Designing a minibinder against archaeal ribosomal protein uL24

Our starting design is a helical minibinder of 92 residues, modelled with its second and third helices lying against the target, archaeal uL24, a protein of the large ribosomal subunit.

Target sequence: MNTVISAQPRKQRNFRRNAPLHKRQKMMGCLLSKELRNEYNRRTIPVRKKDIVKVMRGEFKDKIGEVLRVDPDKYKIYVDQVTSAKADGTKVESAIDPSNVMVTNLFLEDEKRRKVLGRKISATEDE

Starting binder: DEELLRRLREFLEKNDRLMEYVIRRGRDSEEGRYILRNLKQMKRHLRQMIEEVRRIDESDRRSREKMREQVEQLIRIFSRRHRKYRRAIEAQ

The predicted pose of the binder on its target:
Amino acid sequence: MNTVISAQPRKQRNFRRNAPLHKRQKMMGCLLSKELRNEYNRRTIPVRKKDIVKVMRGEFKDKIGEVLRVDPDKYKIYVDQVTSAKADGTKVESAIDPSNVMVTNLFLEDEKRRKVLGRKISATEDE
Amino acid sequence: DEELLRRLREFLEKNDRLMEYVIRRGRDSEEGRYILRNLKQMKRHLRQMIEEVRRIDESDRRSREKMREQVEQLIRIFSRRHRKYRRAIEAQ
């Protein structure tokens, strides 16, 4: 005599993958460097143009560059110095997955970015 | 490798001098405070690069060339930002 054990419900069948576009844009989170995590008490932040990132894995591992643009529809970013050369020598920007980069310097001159961080600059962090 | 360390240390000194300038002239403004925070991030990054350069195996030519490229790009980016920050503070 056997009891039919129900497997866990299929996550994909009941799980909606239809997040609104603005929520999908928020899914562009990138890992913060250890120093930034300690400073802002968060592990990730939605990446923005002009942030400086380091590629942590993949063909372009260890490349450092400034984010040139962000494509939230494709979940890709484009980083300065992260390019491929075509046969004719033309450089083509290579799309990078945000999960493969770490933000090392935050672009803080943008008022909208500062509001996302939700934290005032503290004088107690001076050296 | 000693050349890379010298470049990084020289830029770190420039970064410290700009931080002092911003503290003197722009600390009371919201923009000045955020510029100072950016400079602090850059200082930490420069210190981290110095440590990474010190750890490179001298016999590993590929790692040395990668590090040279990283240092040069970082200094190029930071130099542009230094000029922007100085202009922003002077405009206040």

On the binder's second helix, Tyr34, Arg37 and Asn38 gather around the target's Leu108, while Gln41 and His45 meet its Thr104 to Leu106 stretch. On the third, Ile77, Phe78 and Arg81 cover the target's Ile52, and Gln70 rests on its Ile64. Salt bridges flank these patches.

Every structure and effect here is a computational prediction, judged at the interface, and none is measured. Each mutant is built on the best design so far and compared with it, and only an improvement carries forward.

1. With Gln70Met and Phe78Tyr, the binder is predicted to bind far less readily. No reliable pose emerges, so we can only reason from the old contacts. Methionine cannot make Gln70's side-chain hydrogen bond to the backbone of target Asp62, and tyrosine brings a hydroxyl to where Phe78 meets target Ile52 and Asn105. Either could be costly.

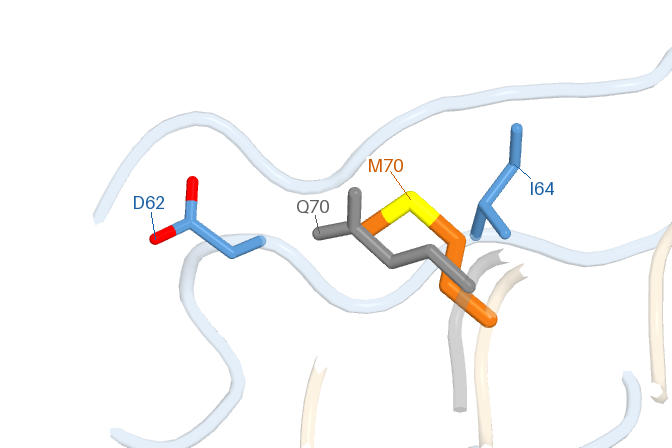
Gln70Met beside target Asp62 and Ile64, with the old side chain gray, the new one orange and target residues blue. Throughout, dashed lines are the polar contacts of just the one model drawn; the discussion ignores those that don't recur across predictions.

2. Should the binder carry Arg37Trp and Asn38Val, its predicted affinity falls. Tryptophan keeps contact with target Leu108 and Ile121 and adds Arg114, but cannot replace the arginine's salt bridge to Glu39. The short, branched valine loses hold of Leu108. Binder Glu30 and Arg81 also lose salt bridges, and new hydrogen bonds elsewhere apparently fail to compensate.

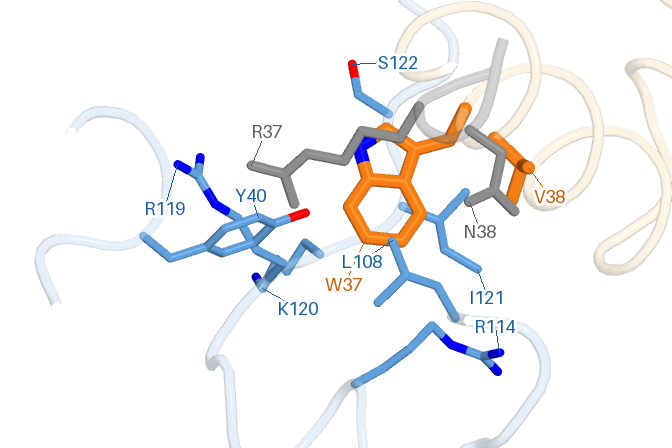
Arg37Trp and Asn38Val, with target residues including Leu108, Arg114 and Ile121.

3. The Arg37Val, Arg81Val mutant's computed affinity decreases. Val37 still touches target Leu108 but no longer Glu39 or Ile121. Arg81 had lain across target Ile52, paired with Glu66 and hydrogen-bonded to the Lys50 backbone, and valine does none of this. Arginine offers both a long, greasy stem and a charged tip, which probably explains why small substitutes fall short.

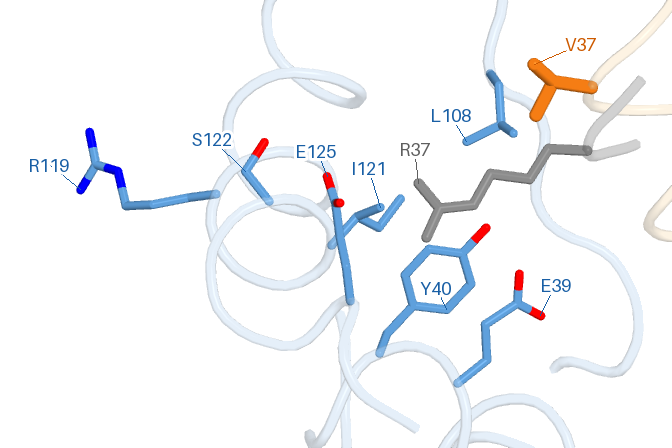
Arg37Val, with target residues including Glu39, Leu108 and Ile121.

4. Glu30Val with Ile77Met gives a large predicted loss of affinity, and the model cannot place the binder with any certainty. Valine removes the charge that paired with target Arg114. Methionine is hydrophobic like Ile77, but longer and floppier, and may fit poorly against target Ile52 and Gly65. This pair cannot tell us which matters more.

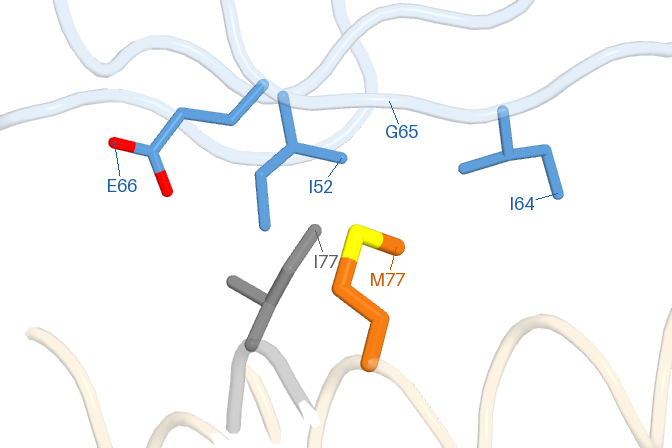
Ile77Met beside target Ile52, Ile64, Gly65 and Glu66.

5. For Asn38Leu and Gln70Asn, predicted binding stays about where it was. Leucine takes over the contact with target Leu108. Asn70, though shorter, keeps the hydrogen bond to the target's Asp62 backbone and adds one to that of Ile64, so either amide seems to serve here. Meanwhile, binder Glu30 loses its salt bridge and Ile77 slips off target Gly65. We keep the starting design.

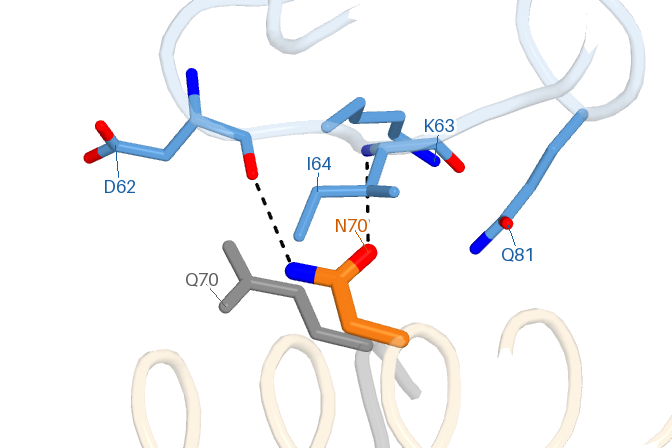
Gln70Asn beside target Asp62, Lys63, Ile64 and Gln81.

6. As for Tyr34Arg and Glu58Pro, the binder is expected to hold about as tightly as the best design so far. Arg34 trades the ring's contacts with target Leu108, Arg114 and Ile121 for one with Glu109, and brings a positive charge near Arg114. Extra packing by binder Glu69 and Gln73 may offset that. Position 58, in a loop, has no lasting target contact either way. Neither change is kept.

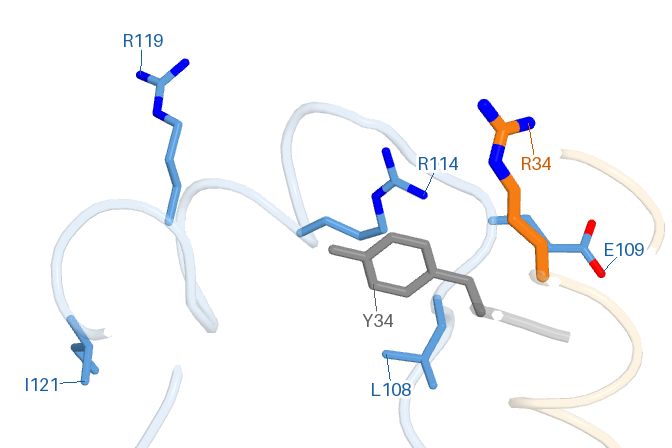
Tyr34Arg, with target residues including Leu108, Glu109 and Arg114.

7. Given Arg33Leu and Tyr85Lys, the modelled binder binds about as before. Position 33 makes no stable target contact with either side chain. Tyr85 only grazed target Glu109, whereas lysine forms a salt bridge with it. That brings no net benefit, perhaps because binder Lys84 already pairs with the same carboxylate, and the starting design stays.

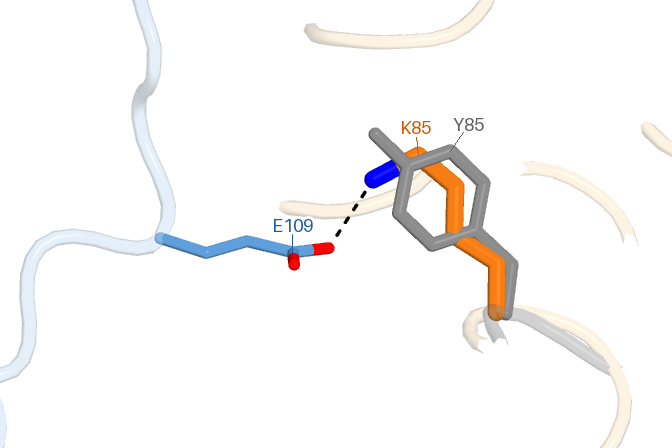
Tyr85Lys beside target Glu109, with the old binder laid onto the new pose.

8. If we make Leu36Phe and Leu74Glu, predicted affinity falls sharply, and no dependable complex forms in the model. Leu36 had no regular target contact and Leu74 merely brushed target Ile64, so lost contacts explain little. A charge beside that hydrophobic residue could be costly, or either change could disturb the packing of the binder's own helices.

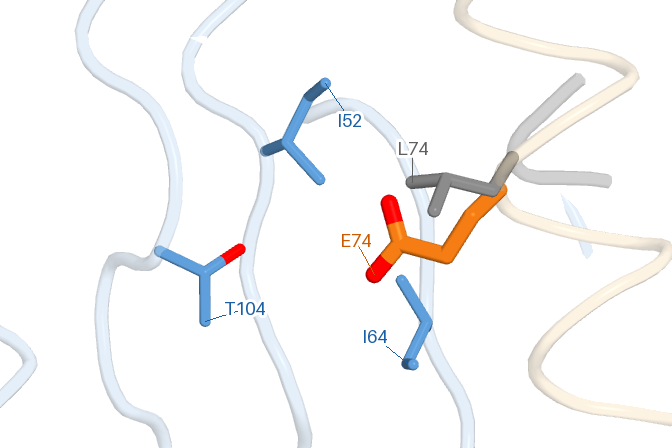
Leu74Glu near target Ile52, Ile64 and Thr104.

9. The computed affinity of the Gln41Met, Lys84Tyr mutant drops. Gln41 had hydrogen-bonded to the backbone of target Leu106; methionine cannot, and it leaves Asn105 and Leu106 to lie against Glu35 and Leu36. Tyr84 settles on target Phe107 and Glu109, escaping the like charge of Lys50 but giving up the Glu109 salt bridge. Binder Arg44 also loses its bridge. Packing seems a poor exchange for these polar links.

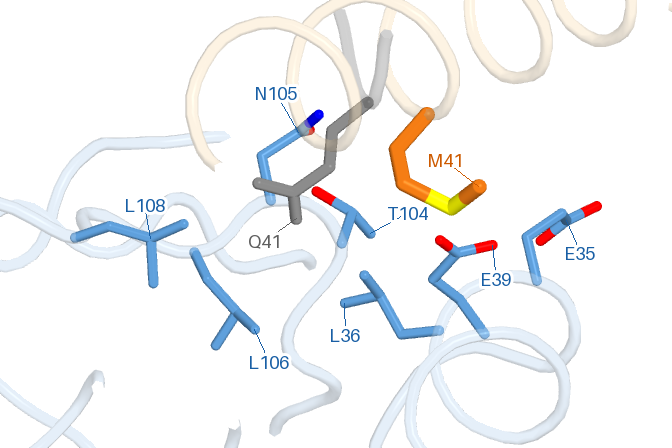
Gln41Met, with target residues including Glu35, Leu36, Asn105 and Leu106.

10. Gln73Asn with Arg81Gln yields a predicted loss of affinity. The shorter Asn73 lets go of target Gln81 and only skims Ile64. Glutamine at binder position 81 hardly reaches target Ile52, and the links to Glu66 and the Lys50 backbone are gone. As with valine, this suggests that the site needs arginine's reach and charge, although the change at 73 may contribute.

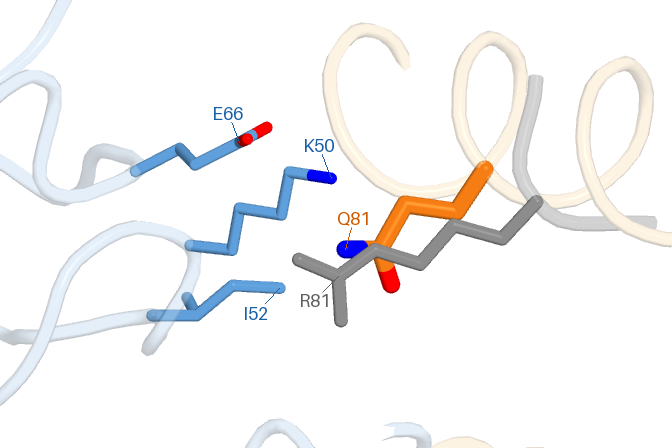
Arg81Gln beside target Lys50, Ile52 and Glu66.

11. With Arg44Met and Lys66Ile, predicted binding goes up. Met44 gives up a salt bridge to target Glu39 and lies against Glu35 instead. Ile66 makes firm contact with target Asp62, which the lysine scarcely reached. Even acidic residues have carbon atoms to pack against, and covering them may be worth more than an exposed ion pair. Both changes carry forward in the new best design so far.

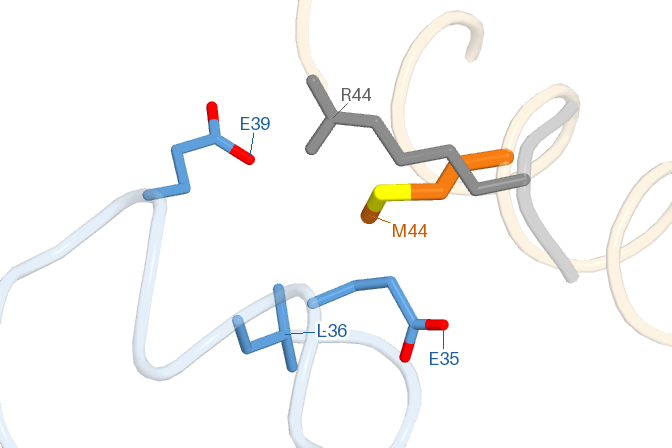
Arg44Met beside target Glu35, Leu36 and Glu39.

12. Turning to Asp16Arg and Tyr34Trp, the binder is expected to bind more tightly. In the best design so far, Tyr34 rests only on target Arg114, while the broader tryptophan spans Leu108, Glu109 and Arg114. Binder Asn38 and Gln41 gain packing too, though Gln73 and Arg80 lose polar links. Position 16 has no persistent target contact, so the ring is the likelier cause, but we keep both changes.

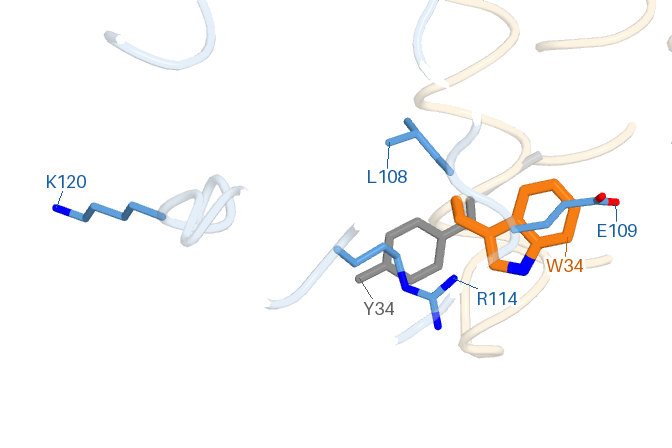
Tyr34Trp beside target Leu108, Glu109, Arg114 and Lys120.

13. Carrying Asn38Leu and Ile77Thr, the binder is predicted to bind much less readily, with no trustworthy pose. Leu38 was tolerated in mutant 5, albeit in a different background, so suspicion falls on position 77. Threonine is branched like isoleucine but smaller and polar, probably a poor cover for target Ile52 and Gly65.

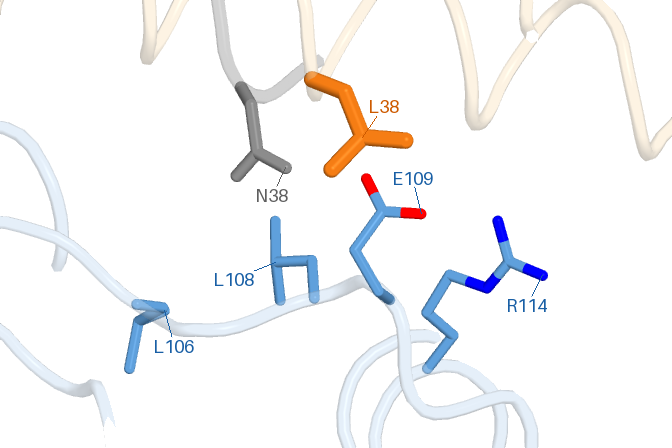
Asn38Leu beside target Leu106, Leu108, Glu109 and Arg114.

14. Should the binder take Gln41Met and Lys84Phe, its expected affinity falls steeply. The binder shifts on the target, and Met41 again abandons the Leu106 backbone, now for Glu35, Leu36 and Glu39. Phe84 touches target Glu109 but cannot pair with its charge. This echoes mutant 9, but because both positions change each time, we cannot separate their effects.

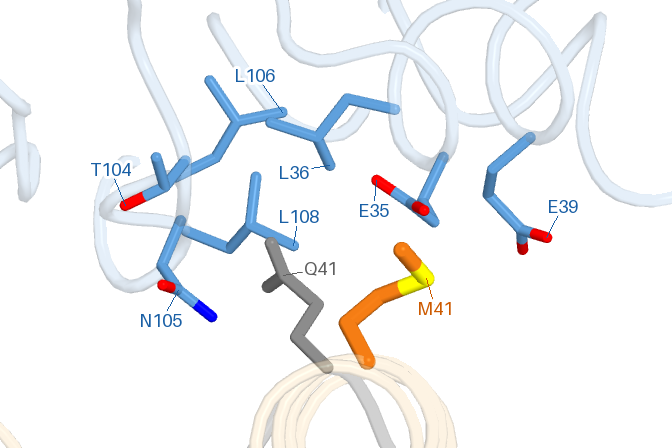
Gln41Met, with target residues including Glu35, Leu36, Glu39 and Leu106.

15. The Ile77Met, Arg81Ser mutant's predicted affinity decreases greatly, and the binder's position is left uncertain. Both original side chains covered target Ile52. Serine is too short to reproduce arginine's reach to Glu66 and Lys50, and Met77 again accompanies an unresolved pose. Plausibly, this patch depends on side-chain shape as well as hydrophobicity.

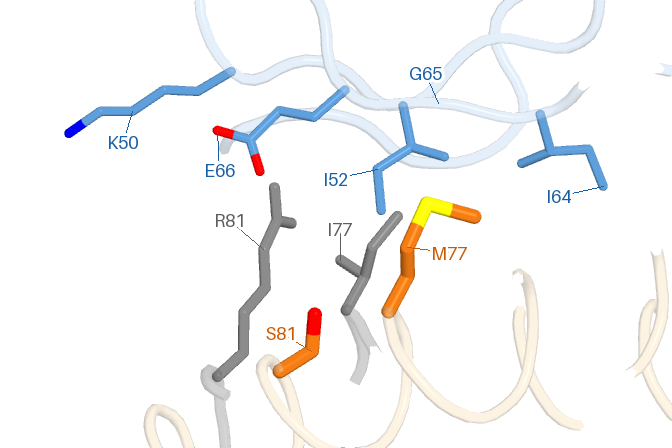
Ile77Met and Arg81Ser, with target residues including Lys50, Ile52 and Glu66.

16. His45Ser with Ile77Arg brings a large computed loss of affinity. Serine loses the histidine's hydrogen bond to target Asn105 and only grazes Thr104. Arg77 leaves target Ile52 and Gly65 for a salt bridge with Asp80. The pose moves, and binder Trp34 and Ile66 lose contacts. Fresh salt bridges appear elsewhere, but they seem unable to replace the original close fit.

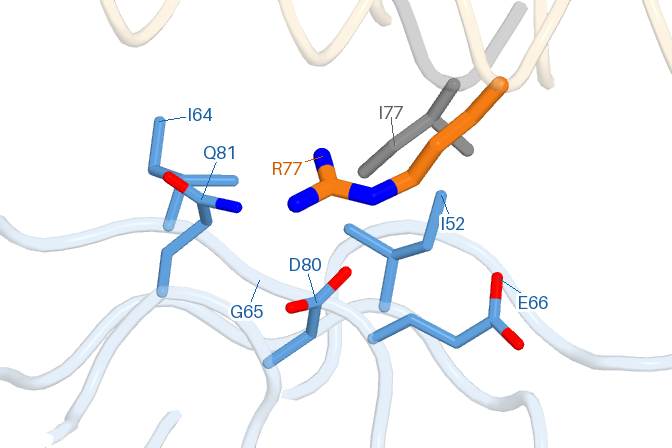
Ile77Arg, with target residues including Ile52, Gly65 and Asp80.

17. For Met42Leu and Ile66Arg, predicted binding goes down sharply. Position 42 just brushes target Asn105 either way, while Arg66 keeps the contact with target Asp62 and adds a salt bridge. Binder Met44 comes off target Glu35, but other hydrogen bonds appear, so the contacts do not explain a drop this large.

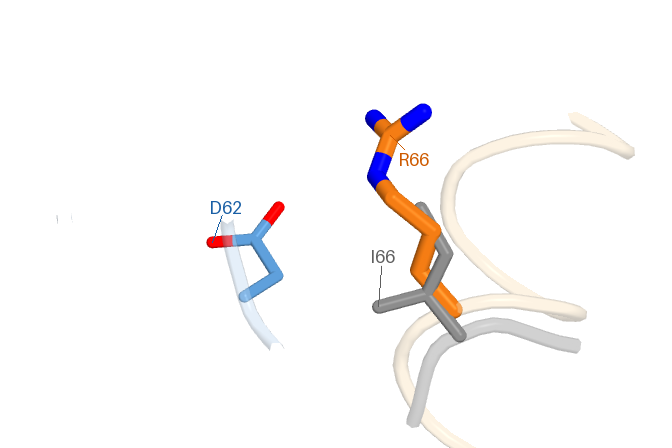
Ile66Arg beside target Asp62.

18. As for Asn38Met and Lys43Arg, the binder is predicted to hold the target more tightly. Met38 keeps the contact with target Leu108 and extends to Phe107, which neither valine nor leucine was seen to reach. Arg43 only skims target Glu127. Binder Arg37 and Tyr85 gain hydrogen bonds to target Tyr40 and Glu109, respectively, while Gln41 leaves target Leu36. Methionine's reach is a plausible cause, though it is not tested alone. Both changes stay.

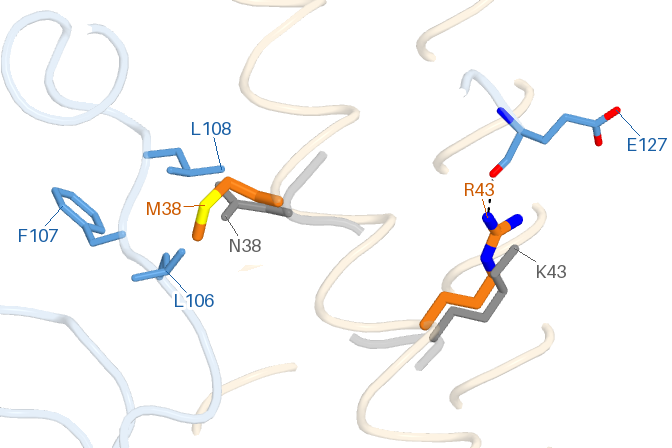
Asn38Met and Lys43Arg, with target Leu106, Phe107, Leu108 and Glu127.

That mutant is the best overall, combining Asp16Arg, Tyr34Trp, Asn38Met, Lys43Arg, Arg44Met and Lys66Ile. Its interface is modelled with confidence, and its predicted binding is far better than the starting design's.

Final binder: DEELLRRLREFLEKNRRLMEYVIRRGRDSEEGRWILRMLKQMRMHLRQMIEEVRRIDESDRRSREIMREQVEQLIRIFSRRHRKYRRAIEAQ

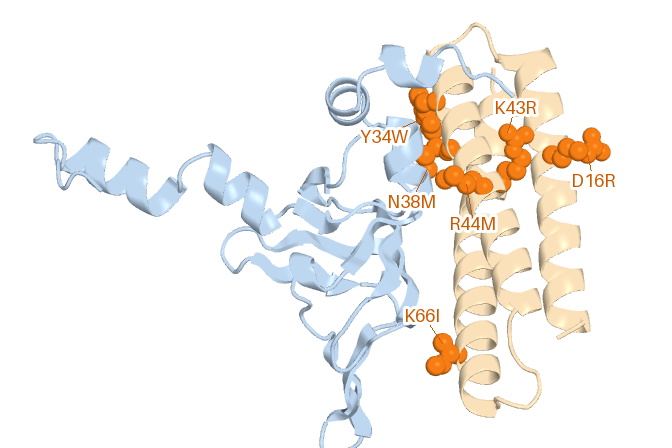
The whole final complex, with the target pale blue, the binder pale orange and side chains that differ from the start as orange spheres.

So what does this target want? Remembering that changes always come in pairs, the predictions favor keeping the third helix's cover over target Ile52: isoleucine at binder position 77, phenylalanine at 78, and arginine at 81, reaching Glu66 and the Lys50 backbone. They also favor precise polar partners: an amide at 70 for the target's Asp62 backbone, glutamine at 41 for its Leu106 backbone, histidine at 45 for Asn105, and lysine at 84 for Glu109.

The predicted gains come with more nonpolar packing around those anchors. Tryptophan at 34 and methionine at 38, alongside the retained Arg37, cover the target's Phe107 to Arg114 stretch. Methionine at 44 lies on its Glu35 and Leu36, and isoleucine at 66 on its Asp62.

The predictions argue against replacing binder Ile77, even with another hydrophobic residue, against shortening Arg81, against a charge at 74, and against trading the polar links at 41 and 84 for bulk. Nor do they favor chasing salt bridges: none of the mutants that introduce one at 66, 77 or 85 is predicted to bind better.